Binder design against an AbiEi family antitoxin domain

The target is a type IV toxin-antitoxin system AbiEi family antitoxin domain-containing protein from Thermoleophilia.

Target sequence: MPGFRYTQLAERAAETFGYLTGEDARDLGVPMGTLNALARRGQLERVDHGTYRVPLIPPNRLDPYMLATLWPDRRGRISHESALDLYGISDVNPDKIHITVPAGYRTHREIPPLYVLHREDLQPTDQDSFEGVPVVTATKAIRQAHEQRLRRSLVEQAIDEAARGGWLRRREATQLRAELLGEPVA

Starting minibinder: QRKIKYSIEELEFLLELFQRQLKRFEKEHSKNGKTSRAFFRARRRQLQRRIKYALKAMKKLKK

Predicted structure:
């Protein structure tokens, strides 16, 4: 039967789809040796250096996005075209996961080829959550993708679909069209 | 998410885990204004589905 320490870890892991990082262990006052012992017993599964998973917690279809946010020491937020894809508001097909991290974020680790890190200090009003995954707001994602020269038709689609889906109010969508596409404001 | 074989004890653990997760999520929503009503409802429904699946799986194993 699971012990008290494992229950604490599992409850924490559930918030991030079953994943645990070194920062989680520190927050809970759990030594890294304890995580290693649990992994040796099969109660945790090693996913990557410093990242473990609770095998009992079911897989989530959004696991790749969650892992991307956790890789940069839990400081990542899905952004740019990847946020548009996550929200399902544009027919983008990014071949990498775009992640925004704090402007001062540094690491000695090699950035996985599947990730693109963008360094920017996001305001609280730029931050949202999609089914538990840290993400930028739809407004911020559309601006970010436009700044990276996403095709006009895909920007237009993102605004329309975000409004239809309730991620933007109609007035906000009109304002974005004016700002990014040069369309008249009524 | 399919085809993970669970024992009764494992399902009881998961049920408690997900129920506590839902309770915390609902408490945080009342305290924190970051989550819109649409996001809150979608996430709550997702968590409720996990609880429902655990309960259903437990009933199958009792038979």
């Amino acid at each position: 039967m699971p012990g008290f320490r494992y229950t604490q870890l599992a409850e924490r892991a559930a918030e991030t789809f079953g994943y645990l990082t070194g920062e989680d262990a520190r927050d809970l006052g759990v030594p890294m040796g304890t995580l290693n012992a649990l992994a040796r017993r099969g109660q945790l599964e090693r996913v990557d250096h410093g990242t473990y998973r609770v095998p009992l917690i079911p897989p989530n279809r959004l696991d790749p996005y969650m892992l991307a946010t956790l890789w940069p020491d839990r400081r990542g937020r899905i952004s740019h075209e990847s946020a548009l894809d996550l929200y399902g508001i544009s027919d983008v097909n990014p071949d990498k996961i775009h992640i925004t991290v704090p402007a001062g974020y540094r690491t000695h680790r090699e950035i996985p080829p599947l990730y693109v890190l963008h360094r920017e200090d996001l305001q609280p009003t730029d931050q949202d959550s999609f089914e538990g995954v840290p993400v930028v707001t739809a407004t911020k994602a559309i601006r970010q993708a436009h700044e990276q020269r996403l095709r006009r038709s895909l920007v237009e689609q993102a605004i329309d679909e975000a409004a239809r889906g309730g991620w933007l109010r109609r007035r906000e969508a009109t304002q974005l069209r004016a700002e990014l596409l040069g369309e008249p404001v009524a | 998410q399919r085809k993970i074989k669970y024992s009764i004890e494992e399902l009881e653990f998961l049920l408690e885990l997900f129920q506590r997760q839902l309770k915390r999520f609902e408490k945080e929503h009342s305290k924190n204004g970051k989550t819109s009503r649409a996001f809150f409802r979608a996430r709550r429904r997702q968590l409720q589905r996990r609880i429902k699946y655990a309960l259903k799986a437990m009933k199958k194993l009792k038979k």

All structures and binding outcomes here are predictions from a modeled interface, not measurements.

Q: Step 1 mutates the binder's first helix: Leu14 to Ala and Phe18 to Trp. Leu14 packs against target Leu56 and Ile57, and Phe18 against target Pro58. What happens?

A: Predicted affinity decreases sharply, and no reliable bound structure emerges. Alanine may leave a hydrophobic gap, or tryptophan may crowd the proline.

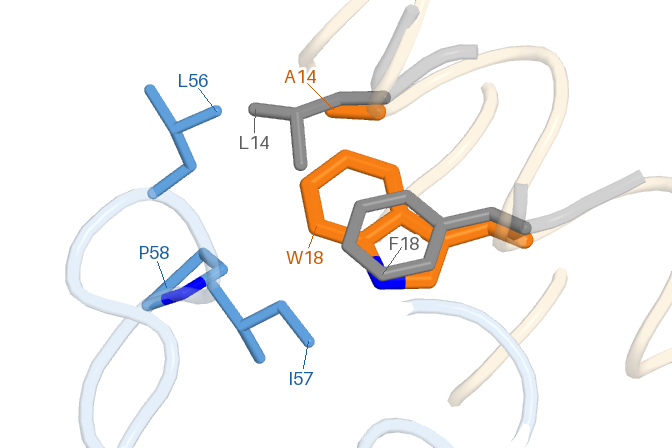
Leu14 to Ala and Phe18 to Trp, overlaid on the earlier pose near target Leu56, Ile57 and Pro58, with old side chains gray, new ones orange and target residues blue. Each close-up shows one of several predicted models, with close polar atoms joined by dashes; the description keeps to bonds found in a majority of the models.

Q: Step 2 tries Glu9 to Pro and Leu17 to Val in the same helix. Glu9 touches target Met1, while Leu17 rests on target Ala10, Glu11, Ala14 and Ile57. How does it fare?

A: The pair is predicted to impair binding severely, leaving the placement uncertain. Proline can disrupt a helix, and the shorter valine may not span leucine's patch.

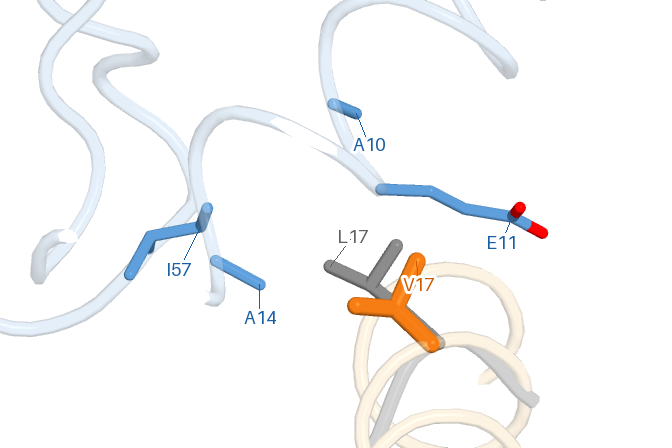
Leu17 to Val, overlaid on the earlier pose near target Ala10, Glu11, Ala14 and Ile57.

Q: Step 3 combines Leu14 to Met with Arg43 to Gln. Leu14 contacts target Leu56 and Ile57, and Arg43, in the second helix, lies against target Glu131. What follows?

A: This is expected to be a much weaker binder, with no dependable pose. Removing a positive charge beside a glutamate could contribute, as could methionine's different shape.

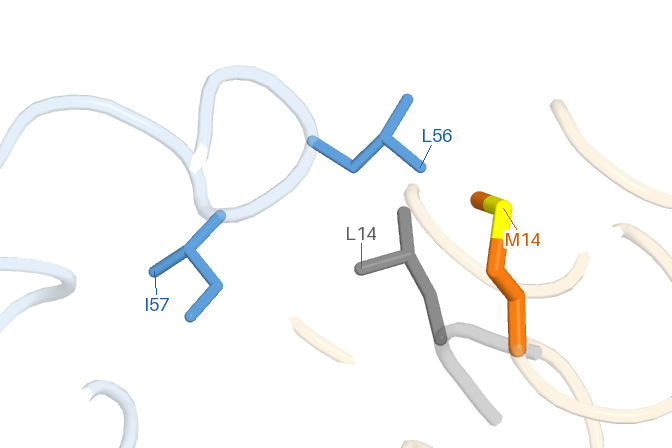
Leu14 to Met beside target Leu56 and Ile57.

Q: Step 4 makes Leu17 to Phe and Arg20 to Lys. Leu17 covers the patch around target Ala10 and Ala14, and Arg20 forms a salt bridge with target Glu11. What is the effect?

A: It is predicted to be strongly deleterious, and the complex is unresolved. The ring may be too bulky, or lysine may pair less well with the glutamate despite keeping the charge.

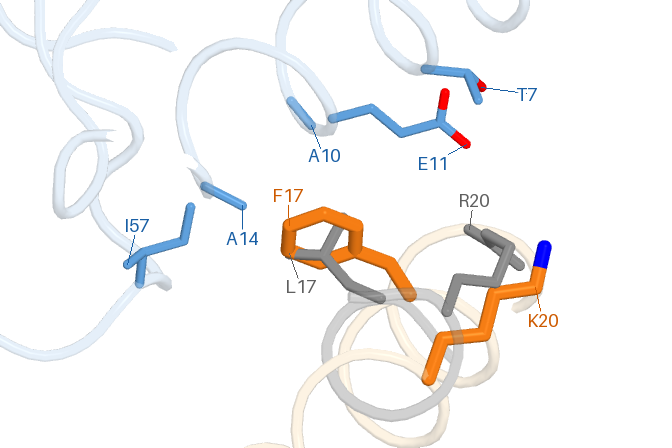
Leu17 to Phe and Arg20 to Lys near target Thr7, Ala10, Glu11, Ala14 and Ile57.

Q: Step 5 changes only Tyr6 to Ile. This binder loop residue packs on target Leu56 and hydrogen-bonds to its backbone. How does binding respond?

A: Predicted affinity decreases steeply, with no trustworthy placement. Isoleucine is hydrophobic but lacks tyrosine's reach and hydroxyl, which suggests that one or both matter.

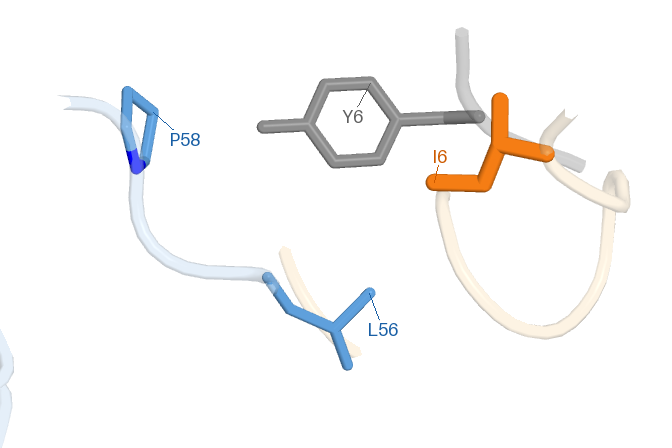
Tyr6 to Ile, overlaid on the earlier pose near target Leu56 and Pro58.

Q: Step 6 brings Ile4 to Leu, Tyr6 to Leu and Phe18 to Tyr. Ile4 grazes target Pro58 and Pro59, Tyr6 holds target Leu56, and Phe18 meets Pro58. What results?

A: The trio is predicted to impair binding greatly, and its contacts cannot be assigned. Losing tyrosine is a plausible cause given step 5, though the other mutations may contribute.

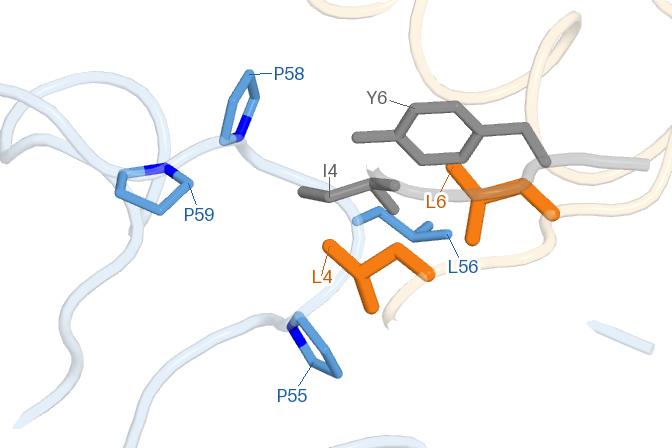
Ile4 to Leu and Tyr6 to Leu near target Pro55, Leu56, Pro58 and Pro59.

Q: Step 7 introduces Ala42 to Gln in the second helix, where alanine makes no lasting target contact. What does this do?

A: Predicted affinity increases substantially, making this the best design so far. Gln42 packs against target Trp167, and binder Ala38 gains contact with target Gly166 and Trp167. Binder Phe39 leaves Trp167, and binder Arg50 stops packing on target Pro58. The longer side chain probably reaches surface that alanine cannot, helping to seat this helix.

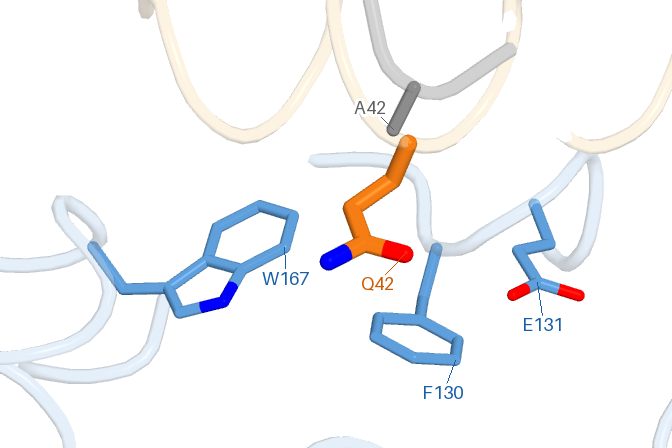
Ala42 to Gln among target Phe130, Glu131 and Trp167.

Q: With Gln42 in place, step 8 tests Arg41 to Lys. Arg41 hydrogen-bonds to the backbone of target Gly165. What changes?

A: The mutation is predicted to be neutral and is not kept. Lys41 has no stable target contact, while binder Gln42 gains a hydrogen bond to the backbone of target Glu131. The lost bond may be dispensable, or the new one may offset it.

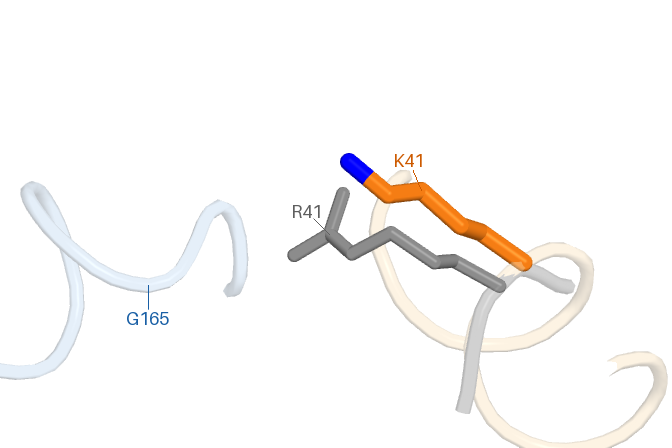
Arg41 to Lys beside target Gly165.

Q: Step 9 pairs Ala38 to Phe with Arg43 to Phe. Ala38 sits against target Gly166 and Trp167. Arg43 now forms a salt bridge with target Glu15, hydrogen-bonds to the Glu131 backbone and packs on Glu131 and Gly132. How does the pair do?

A: A far weaker binder is expected, with no convincing pose. Phenylalanine may not fit alanine's space and cannot supply arginine's polar interactions.

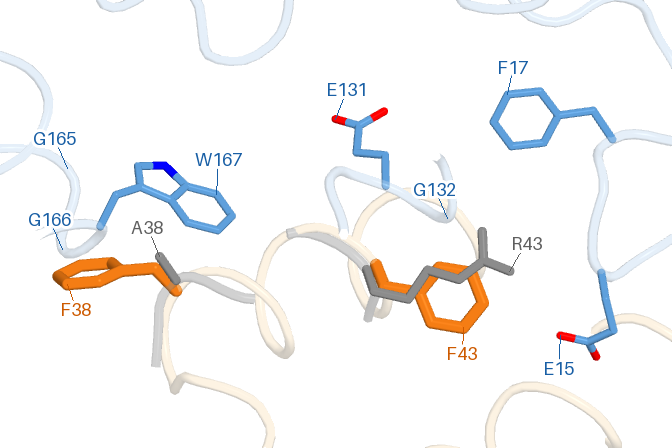
Ala38 to Phe and Arg43 to Phe, overlaid on the earlier pose near target Glu15, Glu131, Gly132, Gly166 and Trp167.

Q: Step 10 tries Gln21 to Ile and Arg43 to Ile. Gln21 packs on target Ala14 and Glu15 and hydrogen-bonds to the Ala14 backbone, while Arg43 links target Glu15 and Glu131. What happens?

A: Predicted affinity decreases dramatically, and the binding mode is unclear. Both mutations remove hydrogen-bonding side chains, which this acidic area probably favors.

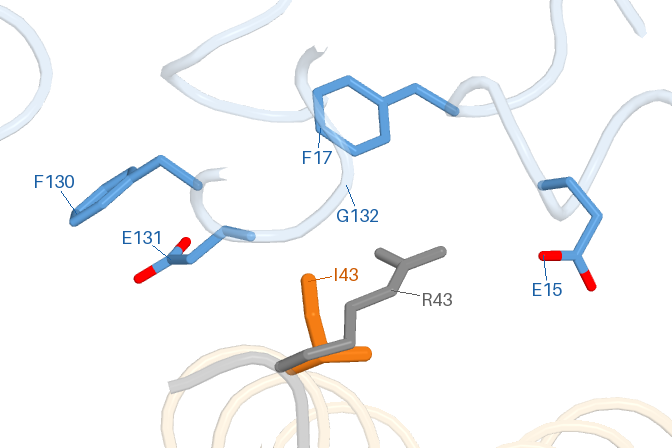
Arg43 to Ile, overlaid on the earlier pose near target Glu15, Phe17, Phe130, Glu131 and Gly132.

Q: Step 11 makes Phe13 to His, Arg20 to Ala and Arg49 to Tyr. Phe13 nestles among target Tyr6, Thr7, Ala10 and Leu56, Arg20 pairs with target Glu11, and Arg49 only brushes target Glu131. What is the result?

A: The set is predicted to be highly deleterious and yields no reliable complex. A more polar ring in a hydrophobic patch and a lost salt bridge are both plausible causes.

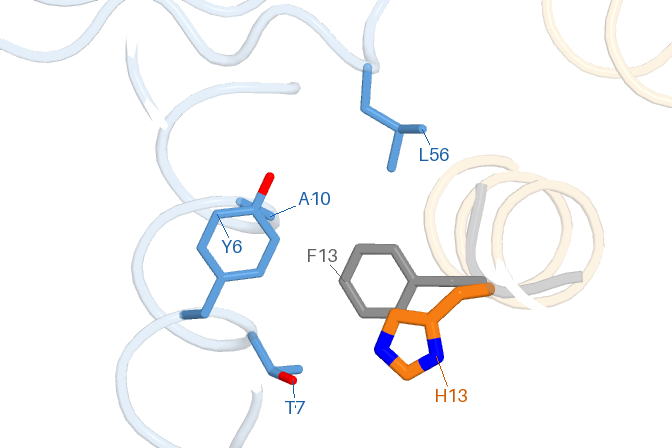
Phe13 to His, overlaid on the earlier pose near target Tyr6, Thr7, Ala10 and Leu56.

Q: Step 12 combines Arg41 to His with Arg43 to Leu. Arg41 bonds to the backbone of target Gly165, and Arg43 engages target Glu15, Glu131 and Gly132. What follows?

A: These mutations are predicted to impair binding heavily, with the placement undetermined. Position 41 tolerates lysine, so losing Arg43 seems the likelier cause, although histidine is untested alone.

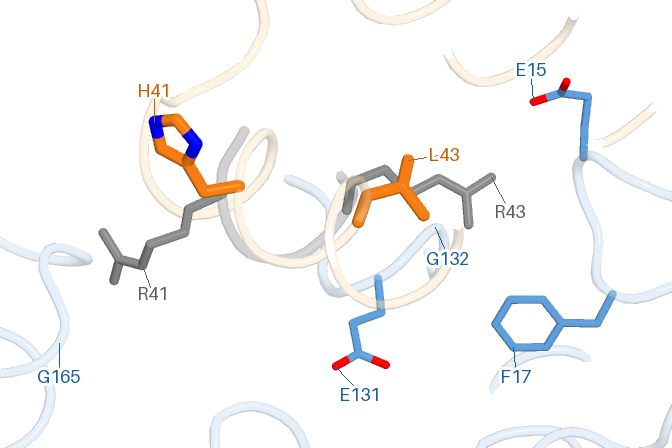
Arg41 to His and Arg43 to Leu, overlaid on the earlier pose near target Glu15, Glu131, Gly132 and Gly165.

Q: Step 13 makes Arg43 to Trp alone, at that same site between target Glu15 and Glu131. How does it fare?

A: Predicted affinity decreases sharply, and no credible pose remains. This isolates position 43, where a long, flexible, positive side chain apparently suits the neighboring glutamates better than a broad neutral ring.

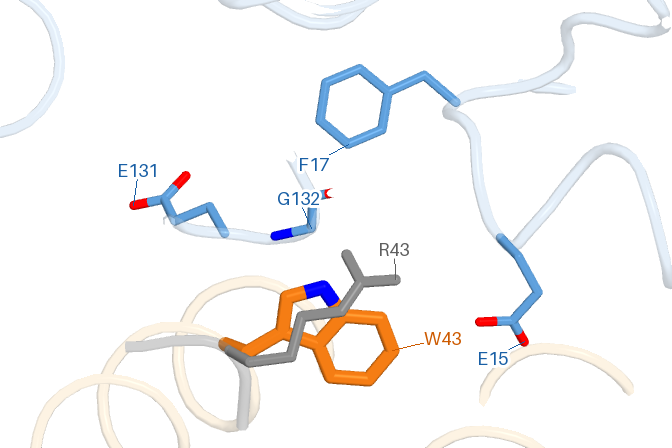
Arg43 to Trp, overlaid on the earlier pose near target Glu15, Phe17, Glu131 and Gly132.

Q: Step 14 brings Arg2 to Ser and Phe39 to Ala. Arg2, in a loop, has no persistent target contact, and Phe39, in the second helix, touches target Ser129. What is the effect?

A: The pair is predicted to improve binding and joins Gln42 in the best design so far. Ser2 stays free of the target, while Ala39 packs on target Ser129 and Trp167. Binder Ser36 and Gln42 gain hydrogen bonds to target Asp128 and the Glu131 backbone, respectively. Binder Gln21 loses its contact with target Glu15, Ala38 its contact with Gly166, and Gln46 its bond to the Glu131 backbone. A smaller residue at 39 may let the helix settle closer, though neither mutation is tested alone.

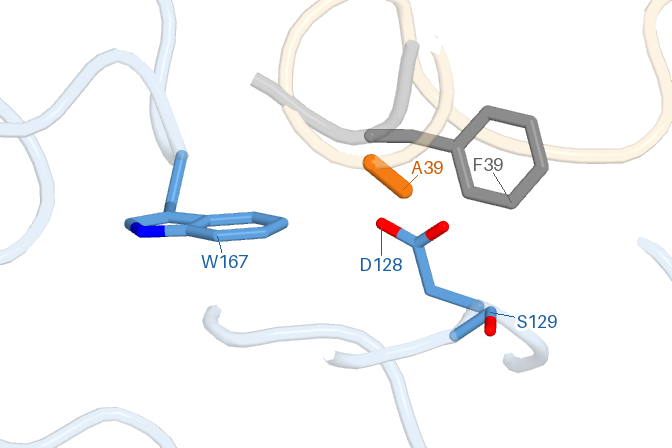
Phe39 to Ala near target Asp128, Ser129 and Trp167.

Q: Step 15 adds Thr35 to Ile, Arg37 to Glu and Ala54 to Phe. Loop residue Thr35 skims target Asp128 and Ser129, while Arg37 and Ala54, in the second helix, make no regular target contact. What results?

A: The combination is predicted to be beneficial, and all three carry forward. Ile35 packs on target Ser129 and Phe54 on target Pro58, while Glu37 stays out of contact. Binder Arg50 loses its hydrogen bond to the Pro58 backbone. The added nonpolar packing may explain the gain, since aromatic rings sit well against proline, but no single mutation can be credited.

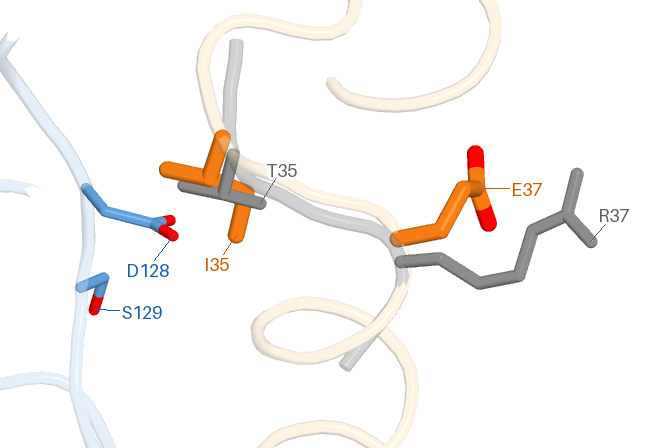
Thr35 to Ile and Arg37 to Glu near target Asp128 and Ser129.

Q: Step 16 tries Gln1 to Glu, Leu14 to Phe and Ser36 to Glu. Gln1 touches target Pro58, Leu14 touches target Leu56, and Ser36 hydrogen-bonds to target Asp128 through both backbone and side chain. What happens?

A: This is expected to be a much weaker binder, with no well-defined placement. Glu36 may repel the aspartate, and Phe14 may overfill leucine's space.

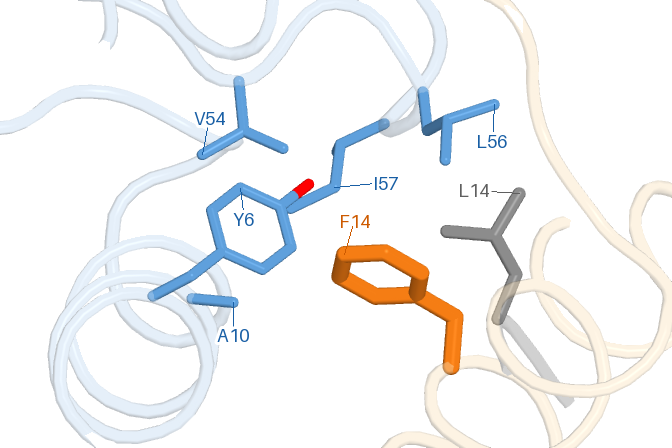
Leu14 to Phe near target Tyr6, Ala10, Val54, Leu56 and Ile57.

Q: Step 17 pairs Leu14 to Met with Arg43 to Lys. Leu14 rests on target Leu56, and Arg43 on target Glu131 and Gly132. How does binding respond?

A: Predicted affinity decreases, so neither mutation is kept. Met14 contacts target Leu56 and Ile57, and Lys43 retains arginine's packing partners. However, binder Ile35 loses its packing on target Ser129, and Gln46 on target Glu131. The milder loss than in step 3 may reflect the retained charge, but the starting designs differ too.

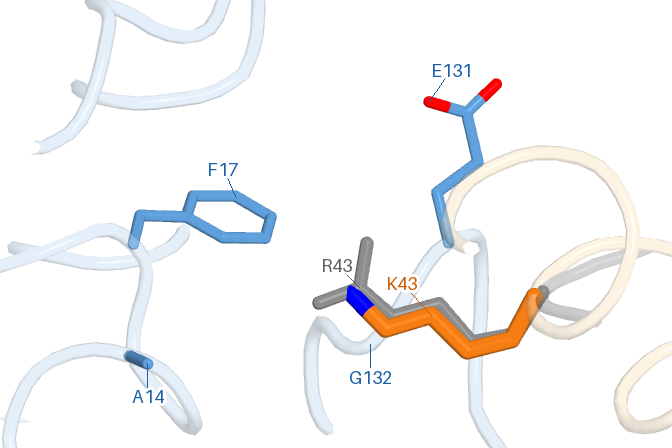
Arg43 to Lys near target Ala14, Phe17, Glu131 and Gly132.

The best design overall comes from step 15 and carries Arg2 to Ser, Thr35 to Ile, Arg37 to Glu, Phe39 to Ala, Ala42 to Gln and Ala54 to Phe. It is expected to be a much stronger binder than the start, and its interface is modeled with confidence.

Final sequence: QSKIKYSIEELEFLLELFQRQLKRFEKEHSKNGKISEAAFRQRRRQLQRRIKYFLKAMKKLKK

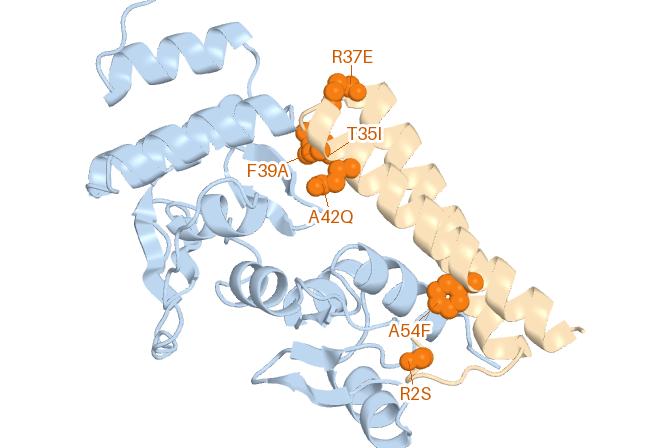
The final complex, with the target pale blue, the binder pale orange and side chains that differ from the start as orange spheres.

Along the binder's first helix and the preceding loop, the predictions favor Tyr6 bonding to the backbone of target Leu56, with hydrophobic Phe13, Leu14 and Leu17 covering the surface around target Ala10, Ala14 and Leu56. Binder Arg20 and Arg24 supply positive charge for target Glu11 and Glu15, and binder Gln21 bonds to the target's Ala14 backbone.

In and just before the second helix, they favor Gln42 reaching target Glu131 and Trp167, and Arg43 beside Glu131. With support only from combined mutations, they also favor small residues at binder positions 38 and 39, serine at 36 for target Asp128, and nonpolar Ile35 and Phe54 for target Ser129 and Pro58.

The predictions argue most directly against isoleucine at binder position 6 and tryptophan at 43. Grouped mutations also caution against other replacements at those sites, reshaping the hydrophobic residues of the first helix, putting proline in that helix, or placing an acid next to target Asp128.